Changes to a minibinder against ribosomal protein uS8

The target was small ribosomal subunit protein uS8 from Candidatus Deianiraea vastatrix.

Target sequence: MSISDFVVRLKNHKSDAFSVCSVKNSNIVKASLDILIKSGFILWYKQSDNSRIIDVCINIDSDGKNPMMSAYAVTKPSKKIYKSVDQIRLMMKKIPFRLVVVSTSKGLLSGYDAIKMNIGGEILFVV

Starting binder sequence: DERKRLARIELSFLEAMRNTYGSLKDYSFFFEDEDGDIVELFYRQYSKERIEELIKKNKEVLAQ

This is the structural model for those sequences.
Amino acid sequence: MSISDFVVRLKNHKSDAFSVCSVKNSNIVKASLDILIKSGFILWYKQSDNSRIIDVCINIDSDGKNPMMSAYAVTKPSKKIYKSVDQIRLMMKKIPFRLVVVSTSKGLLSGYDAIKMNIGGEILFVV
Amino acid sequence: DERKRLARIELSFLEAMRNTYGSLKDYSFFFEDEDGDIVELFYRQYSKERIEELIKKNKEVLAQ
């Protein structure tokens, strides 16, 4: 499952509270989910042993709105988008994203953490 | 408030557990605890009565 497919699945999930959205189990998906939990977009995720599927509970608000609704993938398999720390800083000034997810040599980081650690990388998706 | 946030998390996975009661599958939930850490909860050994009791308790917290 590409990052684009992962983001689209979370973004387009329409359901009442506590329903789950299923995504493919991979290391990059799990790392992304950890960042999404810490940023308040996801309540929890669940996996069983040997499952290729992770079930995700999105933090749908009291109005029934999906907080991932504004999300989109930046990087594509055919064109990966890399940015330096200064470029990330400028990107976030220009558009105040709620979250930027960056793949770096130190793993996946939020845009704020990437700037704090003074490290650039591949921009996976934004919310 | 943090107590209500944790109650929403617990209620949502208790309702998921209730829907799968009697399943032989083991699974883990990953969520953010009150210290801000991502923790793994191994779900086992909850009786149906205990699940229903905990659902009631968490609904009471959310109603405050």

All structures and binding outcomes described here were predicted by computation, and none was measured at the bench.

The first variant changed the binder's F to I at position 13 and F to Y at position 29. It ranked far higher than the start and became the reference. In the first helix, I13 kept the contact with target W44, while Y29, on the first strand, still lay against target W44 and K46. A smaller aliphatic group and an added hydroxyl may have fitted better around the tryptophan, but the unchanged partners did not explain the gain or show which change mattered.

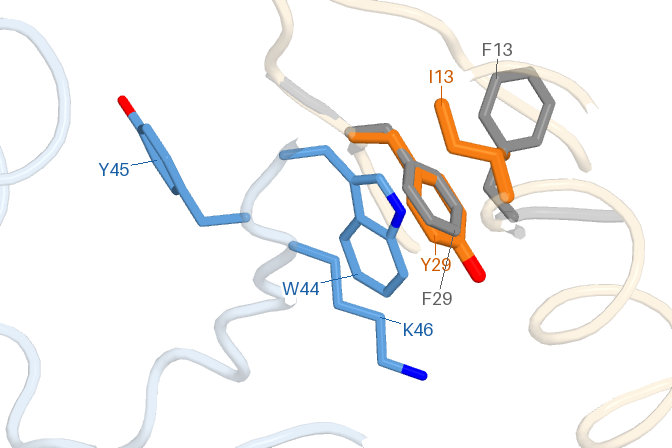
F to Y at position 29 and F to I at position 13, with old side chains gray, new ones orange, and target W44, Y45 and K46 blue. Dashes in these pictures mark polar contacts in a single prediction; the text counts only contacts that most of the models share.

Changing L to R at position 11 and I to L at position 13 was expected to hurt greatly, and neither was kept. These helix residues had touched target F18 and W44, respectively, and the variant could not be placed reliably. Either a charge beside the phenyl ring or altered branching beside the tryptophan could have disturbed the packing.

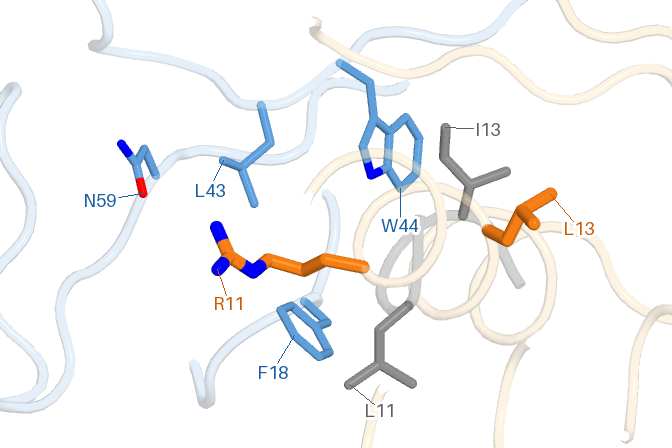
L to R at position 11 and I to L at position 13, overlaid on the reference pose near target F18 and W44.

With F to L at both positions 30 and 31, the design ranked far lower and was dropped. On the reference's first strand, F30 paired its backbone with target Y45 and rested against Y45 and Q47, while binder F31 met target W44. Leucine stays hydrophobic but lacks a flat aromatic face, a plausible cost, although the new binding geometry was uncertain.

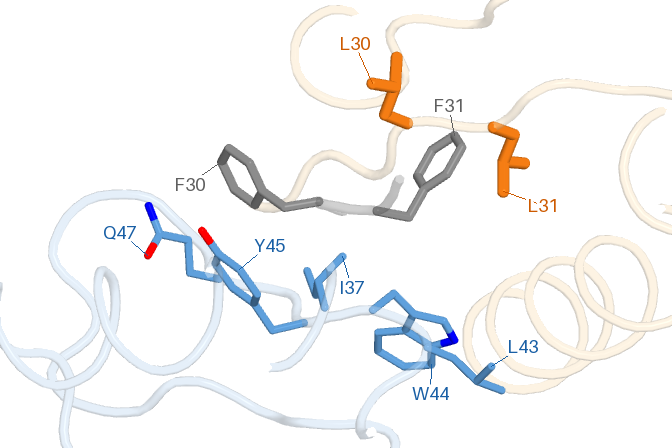
F to L at positions 30 and 31, overlaid on the reference pose near target W44, Y45 and Q47.

Next came I to Y at position 9 and G to Q at position 36, a variant expected to be a much weaker binder. The reference stayed. Its helical I9 touched target L43, and the backbone of its second-strand G36 hydrogen-bonded to target K38. No dependable complex emerged, but tyrosine may have been too bulky, or the backbone may have needed glycine's freedom.

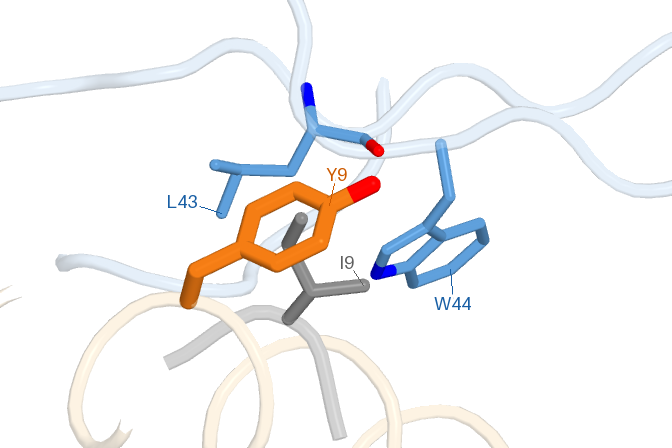
I to Y at position 9, overlaid on the reference pose near target L43 and W44.

The combination of N to S at position 19, Y to W at position 21 and F to Y at position 31 ranked higher and became the reference. Helix position 19 and loop position 21 had no persistent target contact before or after. Where F31 had pressed against target W44, the more polar Y31 only grazed target I37, L43 and W44. Binder L11, S12 and E15 also lost contact with target F18. These losses did not explain the improvement, though they suggested that touching F18 was dispensable.

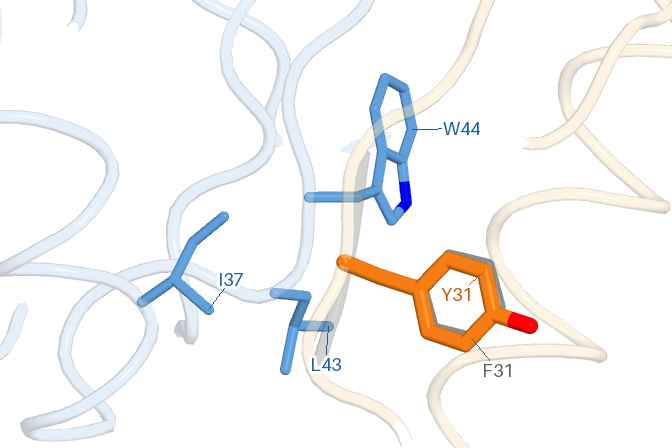
F to Y at position 31 beside target I37, L43 and W44.

A variant with T to V at position 20, S to N at position 28 and Y to F at position 31 ranked far below this reference and was discarded. Binder T20, in the helix, had brushed target K46, and binder S28 had shared a backbone hydrogen bond with target Q47. Asparagine may have suited that strand poorly, but the placement was unresolved, and the hydroxyls removed at positions 20 and 31 could also have mattered.

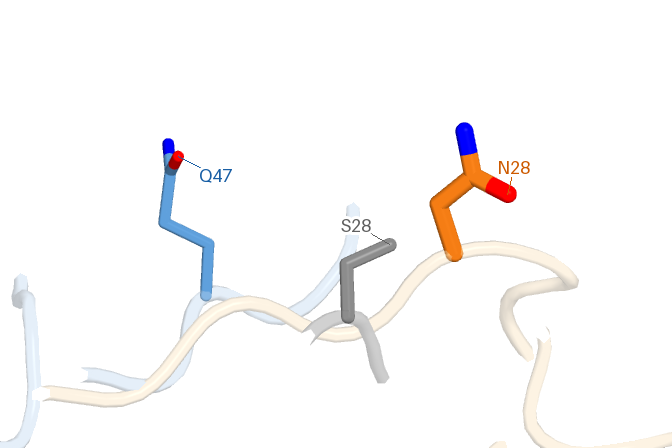
S to N at position 28, overlaid on the reference pose near target Q47.

Y to R at position 27 with Y to T at position 29 was expected to hurt badly and was not adopted. Both strand tyrosines had lain against target K46, the first also reaching target S48 and the second target W44. The new contacts could not be established. Losing both rings and putting a positive charge near lysine probably worked against this patch.

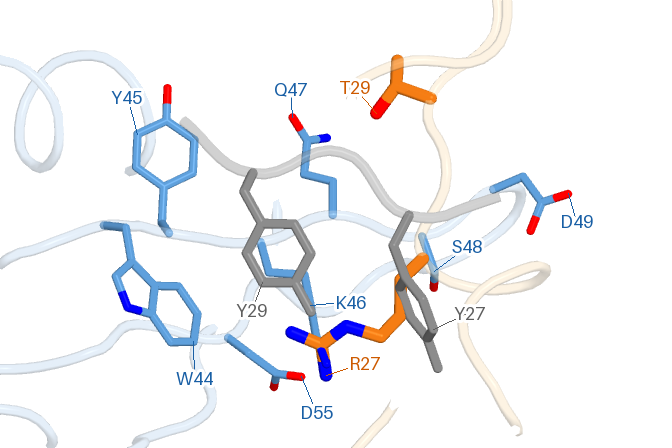
Y to R at position 27 and Y to T at position 29, overlaid on the reference pose near target W44, K46 and S48.

Changing R to E at position 8, E to D at position 15 and F to I at position 30 ranked far lower, leaving the reference in place. From the helix, R8 had touched target L43 and hydrogen-bonded to target N59 and the backbone of I60, whereas binder E15 had no lasting partner. Glutamate cannot replace arginine as a donor, and isoleucine removed the ring beside target Y45. Either might explain why no clear binding mode appeared.

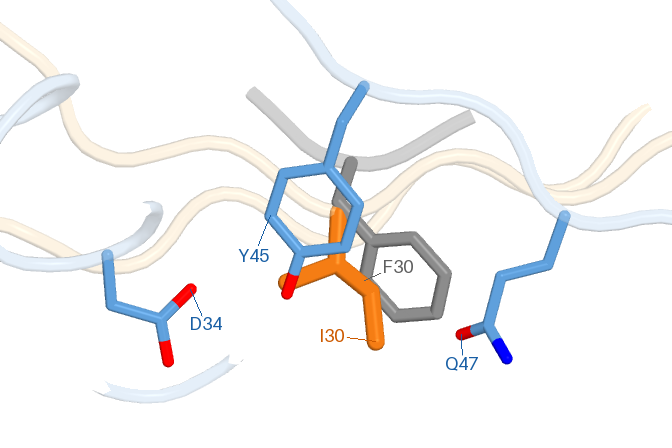
F to I at position 30, overlaid on the reference pose near target D34, Y45 and Q47.

R to N at position 8 plus D to P at position 26 gave a design expected to be a far weaker binder, and it was set aside. Its position on the target was unclear. Asparagine was perhaps too short to reach target N59 and I60, while proline may have constrained the loop where D26 had skimmed target Q47, S48 and D49.

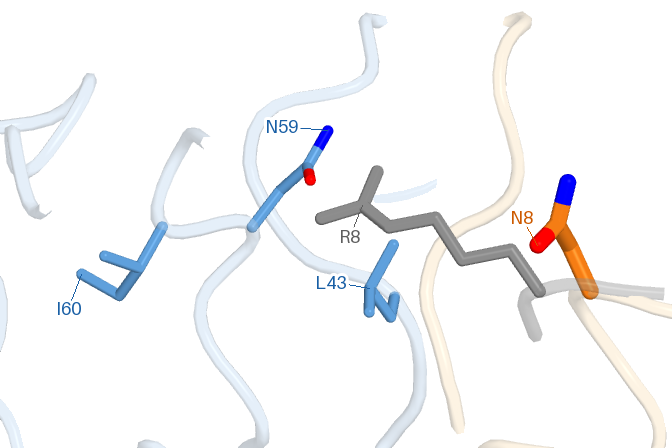
R to N at position 8, overlaid on the reference pose near target L43, N59 and I60.

Another variant carried A to G at position 16, K to Y at position 25 and D to R at position 26. It ranked much lower and was dropped, with no trustworthy arrangement predicted. Glycine removed the methyl group that met target W44 and may have loosened the helix. The two loop residues had only lightly touched the target around S48 and D49, though their charges changed too.

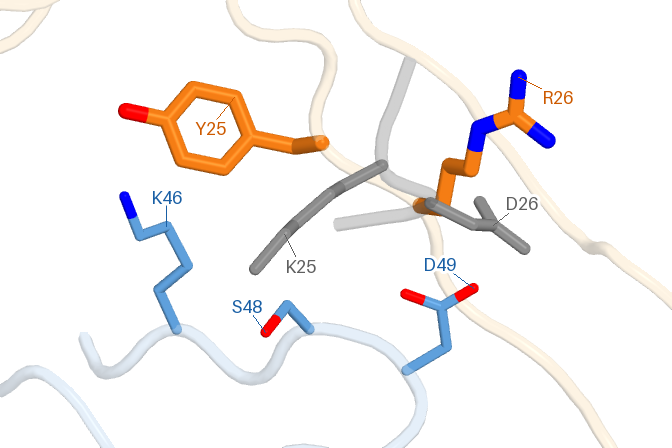
D to R at position 26 and K to Y at position 25, overlaid on the reference pose near target K46, S48 and D49.

Together, I to L at position 13, K to R at position 25 and I to R at position 38 were expected to hurt severely, so none was retained. On the second strand, I38 had nestled against target D34, I37 and K38. Arginine might have spoiled that nonpolar fit, though its contacts were undetermined. Leucine at position 13, by target W44, had now appeared in two large setbacks, but never alone.

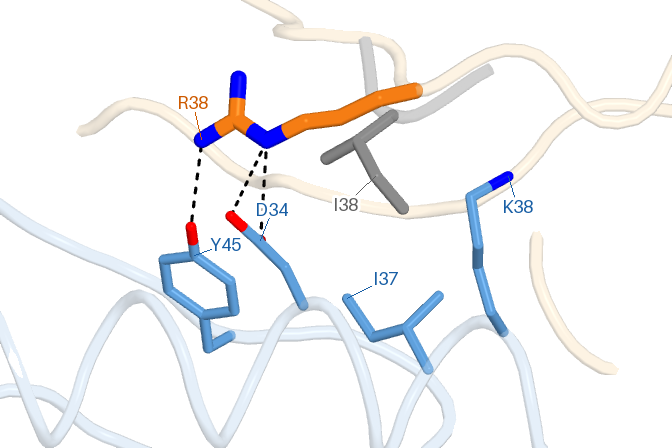
I to R at position 38 with target D34, I37, K38 and Y45.

The reference also faced S to V at position 28, Y to F at position 29 and F to R at position 30. This variant ranked far lower and was rejected. All three lay in the strand running along target W44 to Q47, and no reliable pairing was modelled afterward. Trading the ring beside target Y45 for a flexible, charged chain was one possible cause.

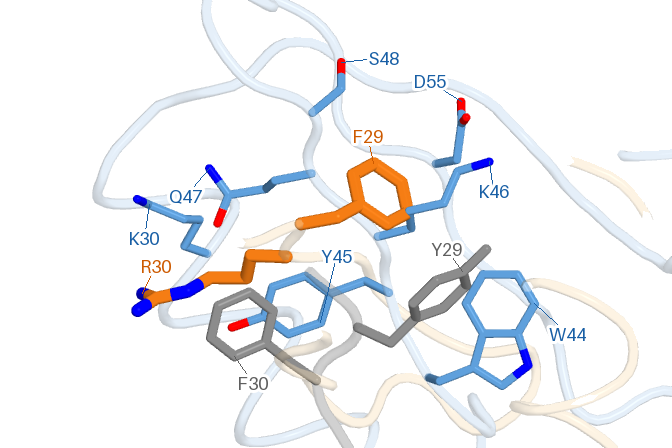
F to R at position 30 and Y to F at position 29, overlaid on the reference pose near target W44, Y45, K46 and Q47.

With D to S at position 26 and Y to F at position 27, the design was expected to be a much weaker binder and was not kept. It lost a loop charge near target D49 and a hydroxyl from the ring that met target K46 and S48. The old contacts did not explain so large a drop, and the new ones were uncertain.

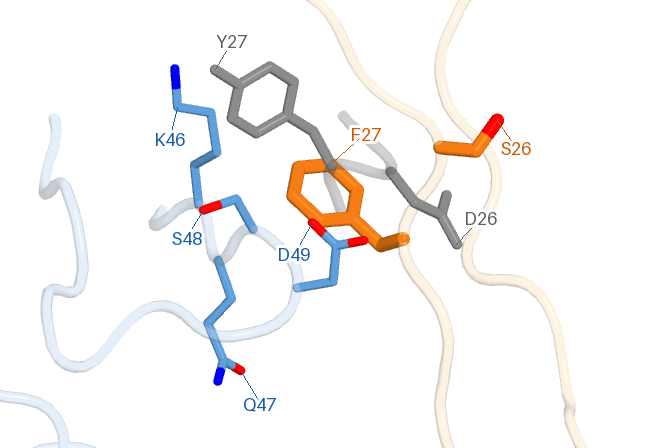
Y to F at position 27 and D to S at position 26, overlaid on the reference pose near target K46, S48 and D49.

K to E at position 25, F to W at position 30 and E to D at position 32 jointly ranked far lower, and the reference stood. No convincing complex formed in the prediction. Tryptophan may have been too large beside target Y45 and Q47, or the loop's new glutamate unwelcome near target D49. Binder E32, on the first strand, had only grazed target I37 and K38.

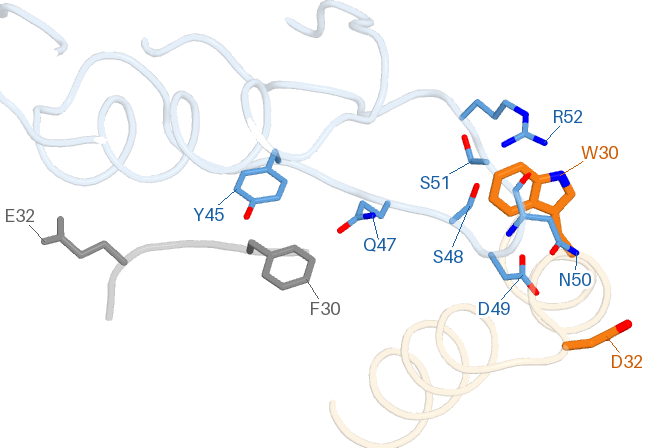
F to W at position 30 and E to D at position 32, overlaid on the reference pose near target Y45 and Q47.

Pairing F to M at position 30 with E to D at position 32 was expected to hurt greatly, and both were discarded. The binder's placement was again doubtful. Flexible methionine may have been a poor substitute for the ring against target Y45, although aspartate, shorter than glutamate and less suited to strands, could have contributed.

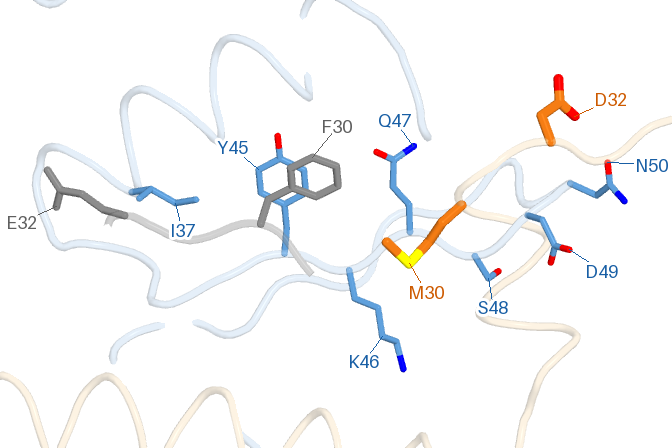
F to M at position 30 and E to D at position 32, overlaid on the reference pose near target I37, Y45 and Q47.

Changing S to T at both positions 12 and 19 ranked lower and was not carried forward. In the helix, T12 kept serine's hydrogen bond to target W44 and added packing against target W44 and C57. Binder T19 and E15 both gained contact with target F18. The added contacts did not account for the decline, which might have reflected threonine's modest fit to helices.

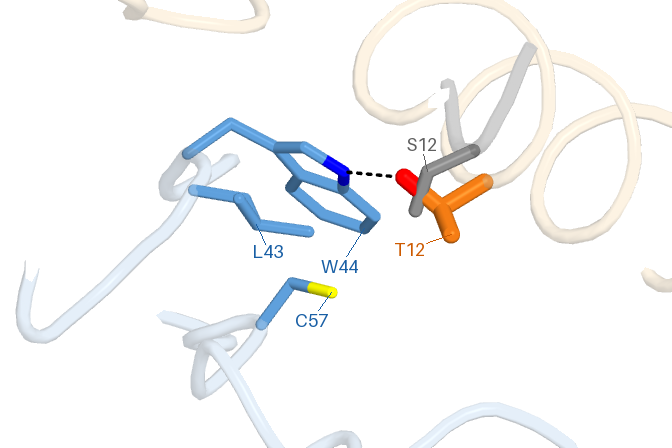
S to T at position 12 beside target L43, W44 and C57.

The best design was the fifth variant, carrying I13, S19, W21, Y29 and Y31. It ranked far higher than the start, and its interface was predicted with confidence.

Final binder sequence: DERKRLARIELSILEAMRSTWGSLKDYSYFYEDEDGDIVELFYRQYSKERIEELIKKNKEVLAQ

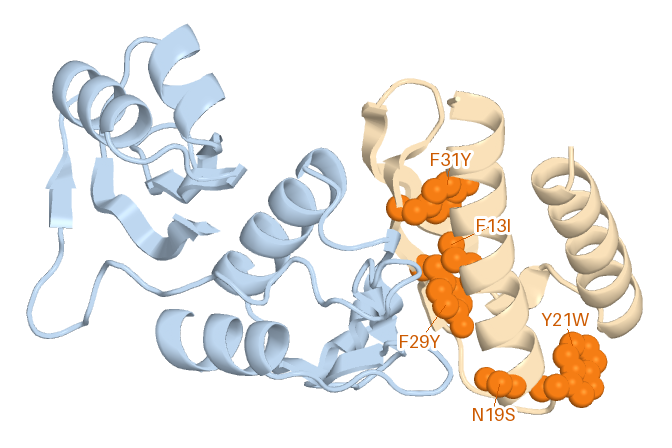
The whole final complex, with the target pale blue, the binder pale orange and side chains that differ from the start as orange spheres.

The predictions favored a binder strand paired through its backbone at positions 28 and 30 with target Q47 and Y45. That strand carried tyrosines at 27 and 29 against target K46, and phenylalanine at 30 against target Y45. The binder's helix met target W44 with a hydrogen-bonding serine at 12 and compact nonpolar groups at 13 and 16, while a long donor, arginine at 8, reached target N59 and I60. Binder G36 and hydrophobic I38 engaged the target's helix around K38.

The predictions disfavored variants that replaced binder R8, Y27 or F30, put leucine at 13, or brought charge into the nonpolar contacts, although each such change came with others. Extra contact with target F18 brought no evident advantage.